The target is YabP, a sporulation protein from an Oscillospiraceae bacterium. Its binding site combines an exposed strand edge, a hydrophobic patch and several acidic side chains. The binder is an antibody Fv, and all structures and binding outcomes here are predictions from modeled complexes, not measurements.

Target: MNIQSERQIHEIHVGMRKEMSITGVSEVISFDETSVSLKSLCGEMTIEGNDLKLGVLDIDKGVVTLSGRIDTIYYSTETTEEKRGFFSKLFR

Starting Fv: VH: QVQLLESGAVLARPGTSVKISCKASGFDITSYNMHWVKQRPGQGLEWIGGNRNKRGGAMYDPKFQGRVTITADTSTSTVFMELSSLRSEDTAVYYCARLVIIGEHYWGQGTLVTVSS VL: DIQMTQSPSSLSASVGDRVTITCKASQDKGYLLSWYQQKPEKAPKSLIYYASYLQDGVPSRFSGSGSGTDYTLTISSLQPEDFATYYCLQYWRGPLTFGGGTKVEIK

Numbering is sequential along each chain. Antibody residues are labeled heavy or light, and unlabeled residues belong to the target.

At the start, heavy Ile101 and Ile102 in CDR-H3 form backbone hydrogen bonds with Val28. Heavy Val100 packs against Glu27 and Ile29, and heavy Tyr32 and Arg98 also engage Glu27. Heavy Ser31 and Lys54 meet Glu44, heavy Arg55 pairs with Asp32, and light Tyr50 and Tyr53 cover Val56 and Ile59. This Fv is the first reference, the best design so far, on which each new design is built and against which it is judged.

## Design 1

When heavy Ile102→Thr + heavy Glu104→Lys + light Tyr53→Lys are introduced, predicted binding holds about steady. Heavy Thr102 keeps the backbone bond to Val28 and adds a side-chain bond to that backbone, while trading Val56 for Leu57. Neither lysine finds a lasting partner, so the light chain lets go of Ile59. The pose shifts, heavy Arg98 loses Glu27 and heavy Tyr32 gains a bond to Lys39. Gains and losses may cancel, and the reference stays.

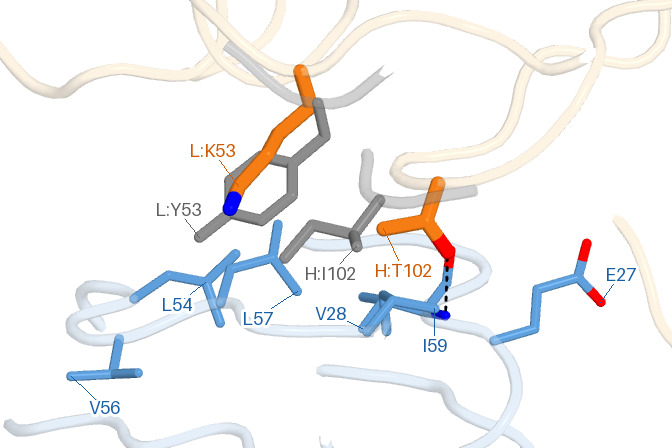
Heavy Ile102→Thr and light Tyr53→Lys near Val28, Val56, Leu57 and Ile59, with old side chains gray, new ones orange and target residues blue. In every panel, a dashed line is a polar contact in that particular model; the text follows the consensus of the predictions, so the two can differ.

## Design 2

The heavy Val100→Asn variant is predicted to bind less tightly than the reference. Valine packs against Glu27 and Ile29, whereas asparagine only hydrogen-bonds to Glu27. Heavy Tyr32 also gains a bond to Lys39, but these polar contacts apparently cannot repay the lost nonpolar cover on Ile29.

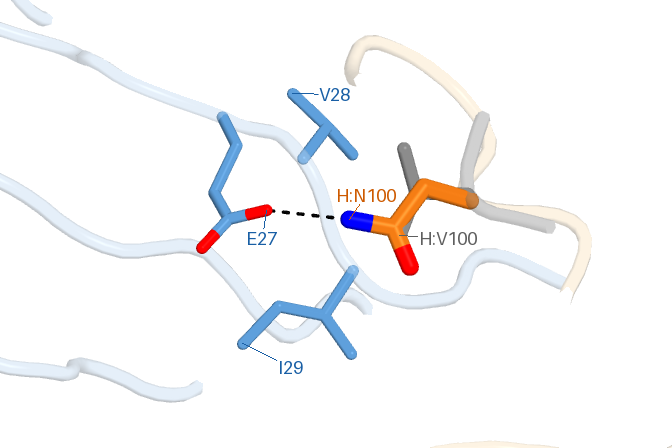
Heavy Val100→Asn beside Glu27, Val28 and Ile29.

## Design 3

Heavy Ser31→Lys gives about as good a predicted binder as the reference. In CDR-H1, serine's hydrogen bond to Glu44 becomes a salt bridge with some packing, and the pose shifts. Heavy Lys54 already pairs with Glu44 in the reference, so another positive charge may add little. The mutation is not kept.

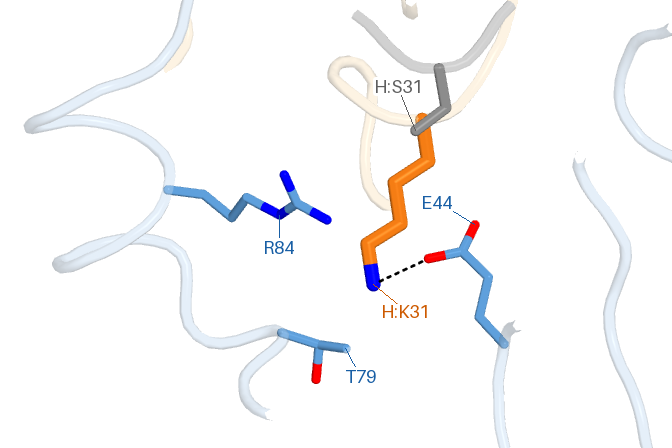
Heavy Ser31→Lys with Glu44, Thr79 and Arg84.

## Design 4

With heavy Tyr32→Phe, predicted binding declines sharply. The tyrosine hydrogen-bonds to Glu27 and packs against Glu27 and Ile29, but the variant cannot be placed reliably on the target. Since only the hydroxyl is removed, its bond to Glu27 is probably an important anchor.

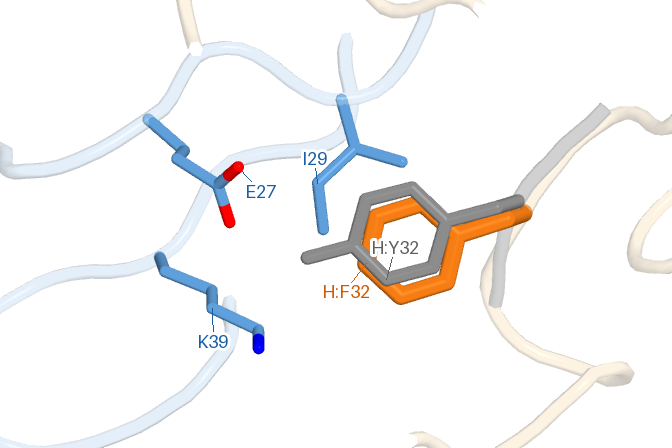
Heavy Tyr32→Phe near Glu27, Ile29 and Lys39.

## Design 5

The heavy Arg55→Asn + heavy Gly103→His + light Tyr50→Asn variant is expected to bind far less tightly than the reference. It gives up the charge that pairs with Asp32 and the ring that covers Val56, and adds bulk where glycine grazes Glu27. Any of these could matter, and with no dependable model of the complex they cannot be separated.

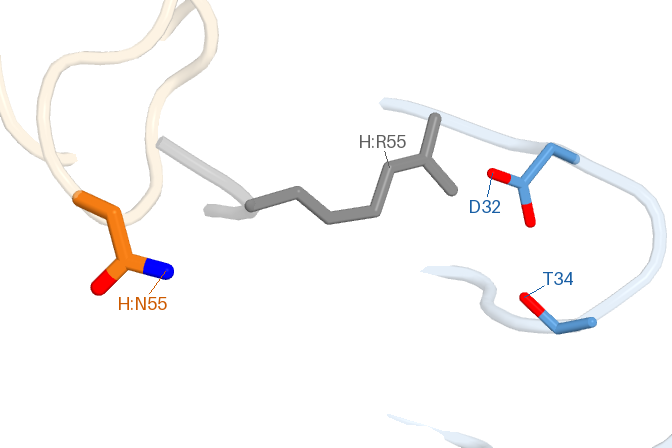
Heavy Arg55→Asn near Asp32 and Thr34, with the variant laid onto the reference pose.

## Design 6

Heavy Tyr32→Val + heavy Arg55→Tyr + heavy Ile102→Val make a worse predicted binder. The mutations remove the hydroxyl that bonds to Glu27 and the charge facing Asp32, and shorten a side chain lying on Val28, Val56 and Ile59. The new pose is uncertain. The result fits a need for heavy Tyr32 without isolating it.

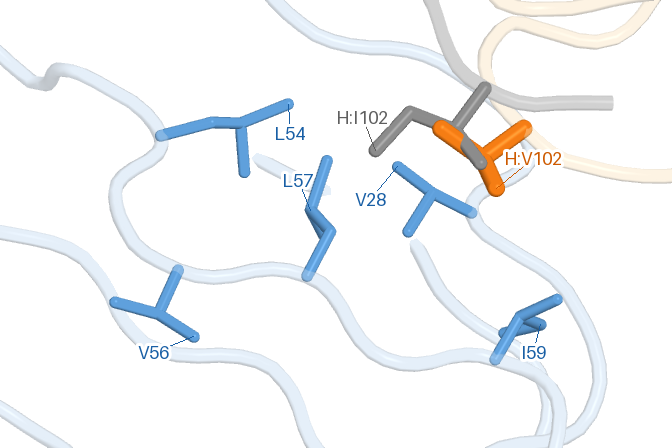
Heavy Ile102→Val near Val28, Val56 and Ile59.

## Design 7

When heavy Ser31→Tyr + heavy Val100→Ala + light Tyr53→Phe enter the reference, modeled binding declines. In a shifted pose, heavy Tyr31 rests against Glu44 and Ser76 without serine's hydrogen bond, while light Phe53 preserves the contact with Ile59. Heavy Ala100 reaches Glu27 but not Ile29. That loss echoes design 2, though it may be only part of the cost.

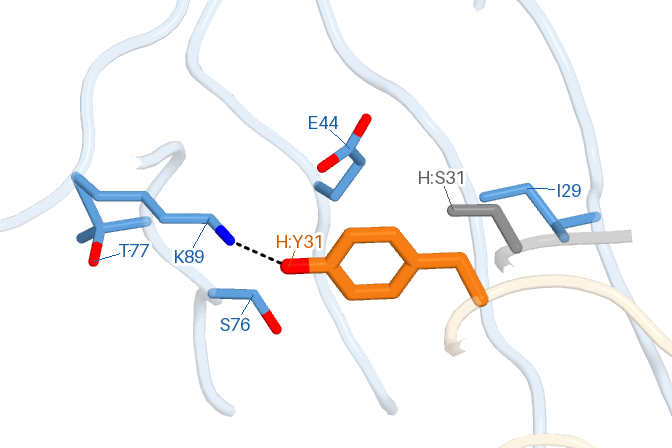
Heavy Ser31→Tyr near Ile29, Glu44 and Ser76.

## Design 8

The heavy Ser31→Thr + heavy Glu104→Asn + light Gly30→Asp variant is predicted to bind more tightly, and becomes the reference. Heavy Thr31 packs on Ile29 in place of serine's bond to Glu44. Heavy Glu104 only brushes Glu27, and neither its replacement nor light residue 30 holds a steady contact. Threonine's extra methyl may help, as may removing a negative charge near Glu27, but neither is tested alone.

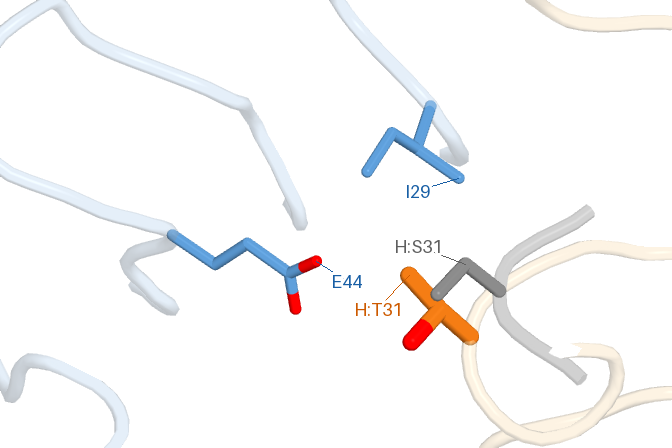
Heavy Ser31→Thr with Ile29 and Glu44.

## Design 9

Heavy Ile102→Val yields a worse predicted binder than the new reference. Valine keeps the backbone bond and packing at Val28 and adds Leu57 and Ile59, while light Tyr53 gains a bond to the Leu57 backbone. The pose shifts, perhaps to accommodate the shorter side chain, but the added contacts do not explain the decline.

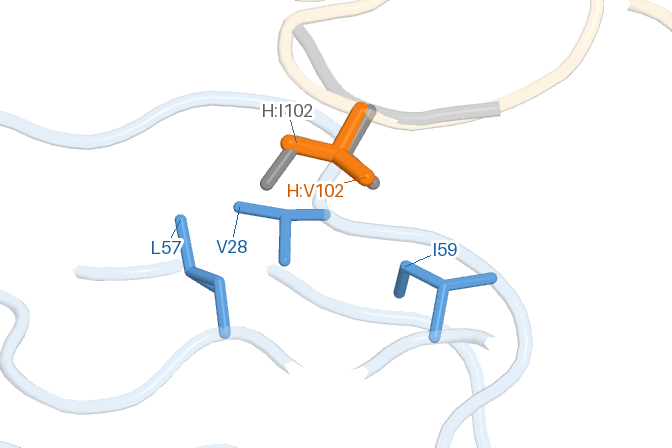
Heavy Ile102→Val near Val28, Leu57 and Ile59, with the old binder laid onto the new pose.

## Design 10

With heavy Val100→Asn + heavy Ile101→Val + heavy Ile102→Val, predicted binding falls. Heavy Asn100 swaps Ile29 packing for a bond to Glu27, and heavy Arg98 loses its salt bridge there, although light Arg93 gains one with Glu33. Both new valines keep their backbone bonds, heavy Val101 adding packing on Ile29 and heavy Val102 on Leu57 and Ile59. The other two mutations have each been unfavorable alone, so this says little about heavy Val101.

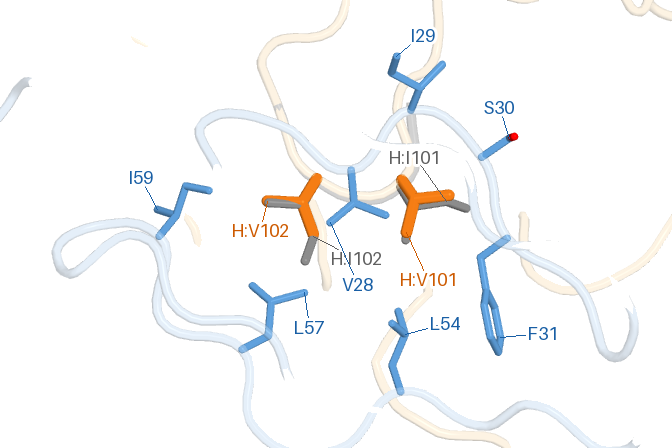
Heavy Ile101→Val and heavy Ile102→Val along Val28, Ile29, Ser30 and Phe31.

## Design 11

The heavy Phe27→Gly + heavy Arg98→Glu + heavy Ile101→Ala variant is computed to bind less tightly. Charge reversal at heavy 98 breaks the salt bridge to Glu27, and heavy Tyr32 stops packing there, while light Arg93 picks up Glu33. Heavy Ala101 retains isoleucine's partners with less bulk. Heavy Phe27 makes no steady target contact but may support CDR-H1. The disruption around Glu27 is a plausible contributor.

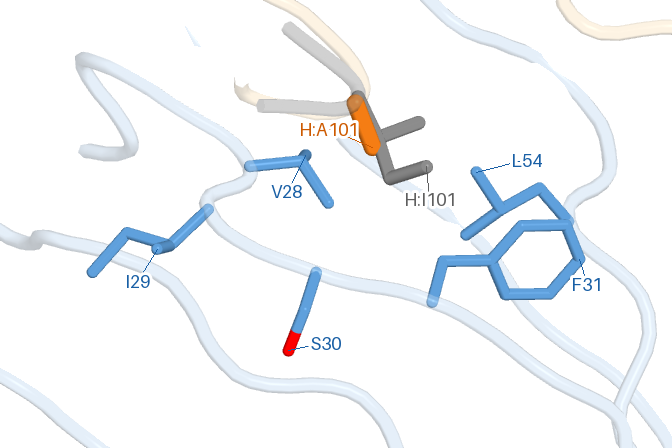
Heavy Ile101→Ala beside Val28, Ser30 and Phe31.

## Design 12

Heavy Asn33→Asp + heavy Ile102→Leu + heavy Gly103→Pro produce a much worse predicted binder. Heavy residue 33 still only grazes Ser30, heavy Leu102 adds Leu57, and heavy Pro103 presses on Glu27 and Ile59. The pose shifts and light-chain tyrosines gain bonds to the target backbone, but heavy Val100 leaves Ile29, and heavy Ile101 loses its Val28 backbone bond and Ser30 packing. Proline's rigidity may distort the loop's pairing with the strand.

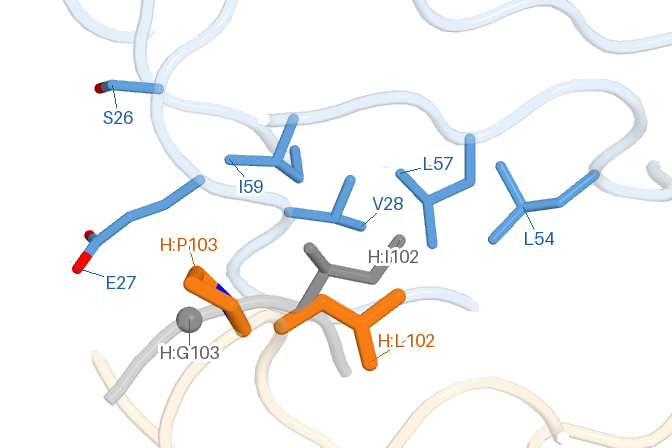
Heavy Ile102→Leu and heavy Gly103→Pro near Glu27, Val28, Leu57 and Ile59.

## Design 13

When heavy Ile101→Val is introduced alone, predicted binding improves, and this design becomes the reference. Valine keeps the backbone bonds to Val28 and Ile29 and the packing on Val28, Ser30 and Phe31, and now packs on Ile29 too. Heavy Ile102 and light Tyr50 both reach Leu54, the tyrosine also bonding to its backbone. The smaller side chain, still β-branched and suited to a strand, probably lets its neighbors settle closer.

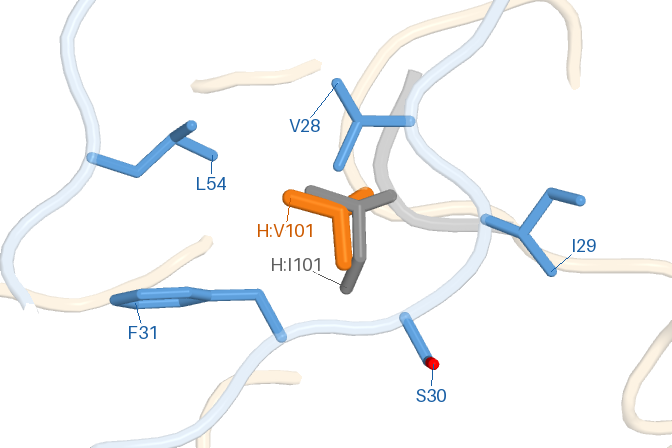
Heavy Ile101→Val with Val28, Ile29, Ser30, Phe31 and Leu54.

## Design 14

The heavy Arg52→Lys + light Tyr53→Phe + light Trp92→Lys variant is predicted to bind more tightly, and takes over as the reference. Light Phe53 covers Val56 and Ile59 just as tyrosine does, and the other two positions have no steady target contact before or after. A purely nonpolar ring suits that patch, but the contacts neither explain the gain nor single out a mutation.

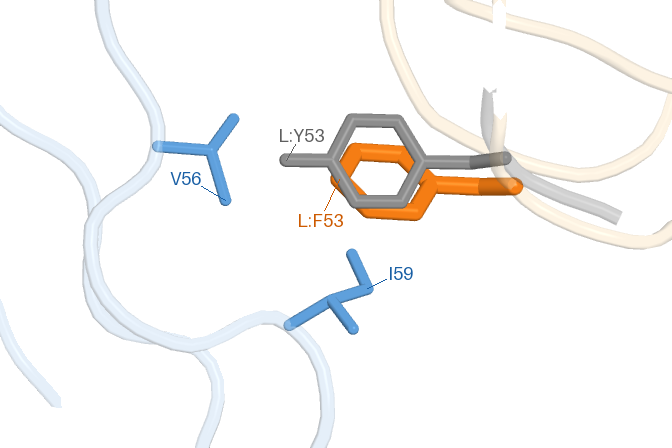
Light Tyr53→Phe against Val56 and Ile59.

## Design 15

Heavy Ile29→Val + heavy Ile102→Val + light Phe53→Asn give a far worse predicted binder. Heavy residue 29 stays out of contact. Heavy Val102 trades Leu54 for Leu57 and Ile59, and light Asn53 only skims those two, leaving Val56. As the pose shifts, light Tyr50 moves to Leu57, losing Val56 and its bond to Leu54, and heavy Tyr32 loses a bond to Lys39. The hydrophobic patch appears less well covered.

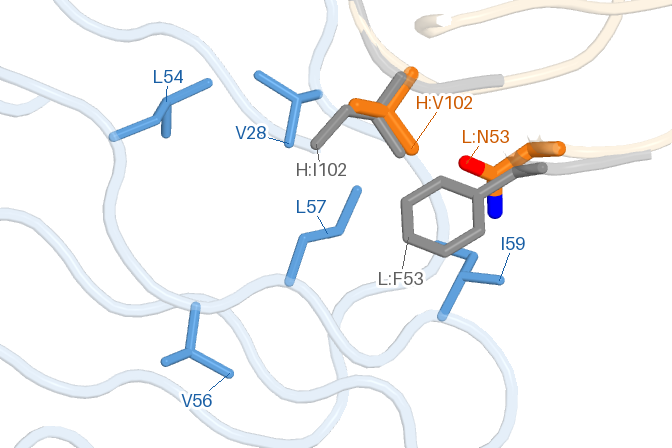
Heavy Ile102→Val and light Phe53→Asn near Leu54, Val56, Leu57 and Ile59.

## Design 16

With heavy Val100→Asn + heavy Ile102→Val + light Phe53→Asn, modeled binding drops steeply. Heavy Asn100 again exchanges Ile29 for Glu27, and heavy Arg98 loses its salt bridge. Heavy Val102 and light Tyr50 both leave Leu54 for Leu57, and light Asn53 keeps only a glancing contact with Ile59. A new salt bridge from heavy Arg55 to Glu48 apparently cannot compensate.

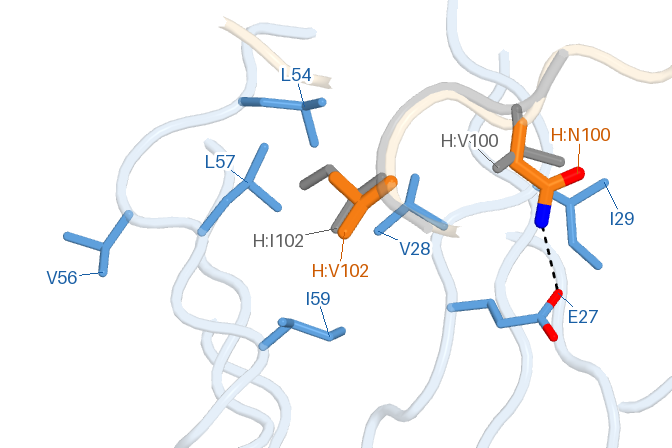
Heavy Ile102→Val and heavy Val100→Asn near Glu27, Val28, Ile29 and Leu54.

## Design 17

The heavy Ile102→Val + light Tyr31→Asn + light Phe53→Asn variant is expected to bind much less tightly. Light residue 31 has no steady contact in either form. Heavy Val102 again leaves Leu54, light Asn53 gives up Val56 and most of its hold on Ile59, and heavy Tyr32 loses Lys39. The mutation pair shared with designs 15 and 16 is the likely cause.

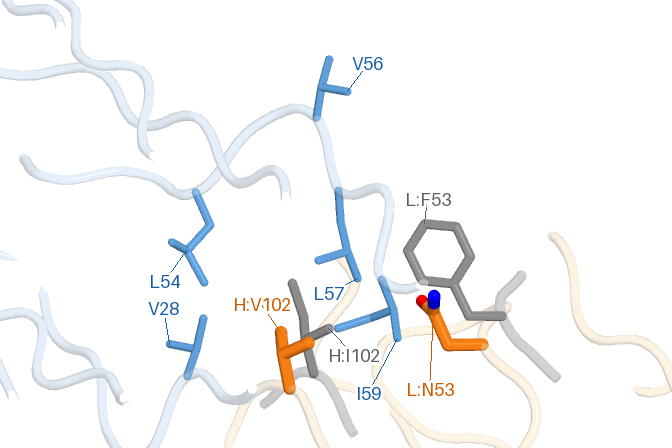
Heavy Ile102→Val and light Phe53→Asn beside Val28, Leu54, Val56 and Ile59.

## Design 18

On its own, heavy Ile102→Val makes a worse predicted binder than the reference. Valine holds Val28 but exchanges Leu54 for Ile59. Light Tyr50 and Phe53 gain Leu57, while the former loses Val56 and its Leu54 bond, and heavy Tyr32 loses Lys39. The decline is smaller than in designs 15 to 17, suggesting that light Asn53 adds a cost of its own.

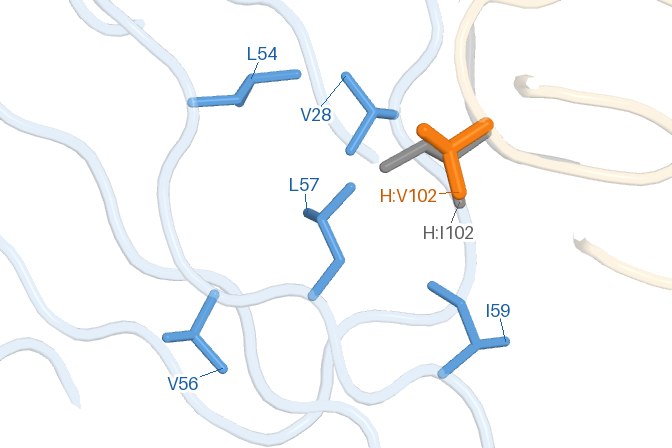
Heavy Ile102→Val with Val28, Leu54, Val56, Leu57 and Ile59.

## The resulting Fv

Design 14 is the best overall, with a confidently modeled interface and far better predicted binding than the start. It carries heavy Ser31→Thr + heavy Arg52→Lys + heavy Ile101→Val + heavy Glu104→Asn + light Gly30→Asp + light Tyr53→Phe + light Trp92→Lys.

Final Fv: VH: QVQLLESGAVLARPGTSVKISCKASGFDITTYNMHWVKQRPGQGLEWIGGNKNKRGGAMYDPKFQGRVTITADTSTSTVFMELSSLRSEDTAVYYCARLVVIGNHYWGQGTLVTVSS VL: DIQMTQSPSSLSASVGDRVTITCKASQDKDYLLSWYQQKPEKAPKSLIYYASFLQDGVPSRFSGSGSGTDYTLTISSLQPEDFATYYCLQYKRGPLTFGGGTKVEIK

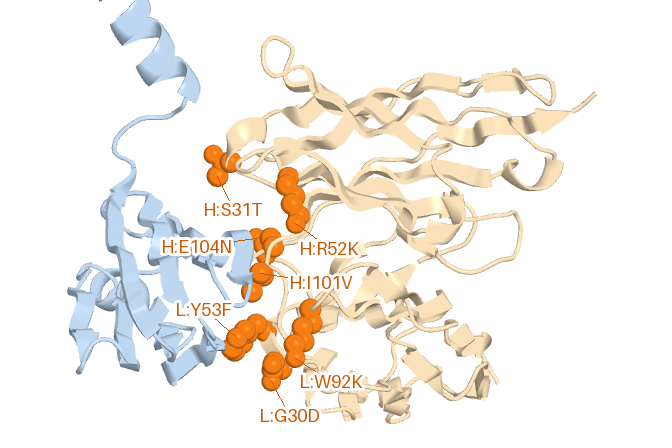
The final complex, with the target pale blue, the Fv pale orange and side chains that differ from the start as orange spheres.

The predictions favor a CDR-H3 that pairs with the backbone of Val28 and Ile29 through β-branched, nonpolar residues: valine at heavy 100 to cover Ile29, valine at heavy 101 along the strand, and isoleucine at heavy 102 to reach Leu54. Size preferences are local, since shortening isoleucine to valine helps at heavy 101 and hurts at heavy 102.

Around this core, they favor heavy Tyr32, with its hydroxyl, and heavy Arg98 at Glu27. Heavy Thr31 and Lys54 meet Glu44 in the final model, and an added lysine at heavy 31 brings no clear gain. The patch of Leu54, Val56 and Ile59 is best served by light Tyr50 and Phe53, although lysine at light 53 and threonine at heavy 102 are tolerated in one early combination.

The clearest mutations to avoid are heavy Tyr32→Phe, heavy Val100→Asn and heavy Ile102→Val. Light Asn53, heavy Pro103 and heavy Glu98 also look unfavorable, though only in combinations. In these models, new polar contacts seldom make up for disturbed strand pairing or lost hydrophobic cover.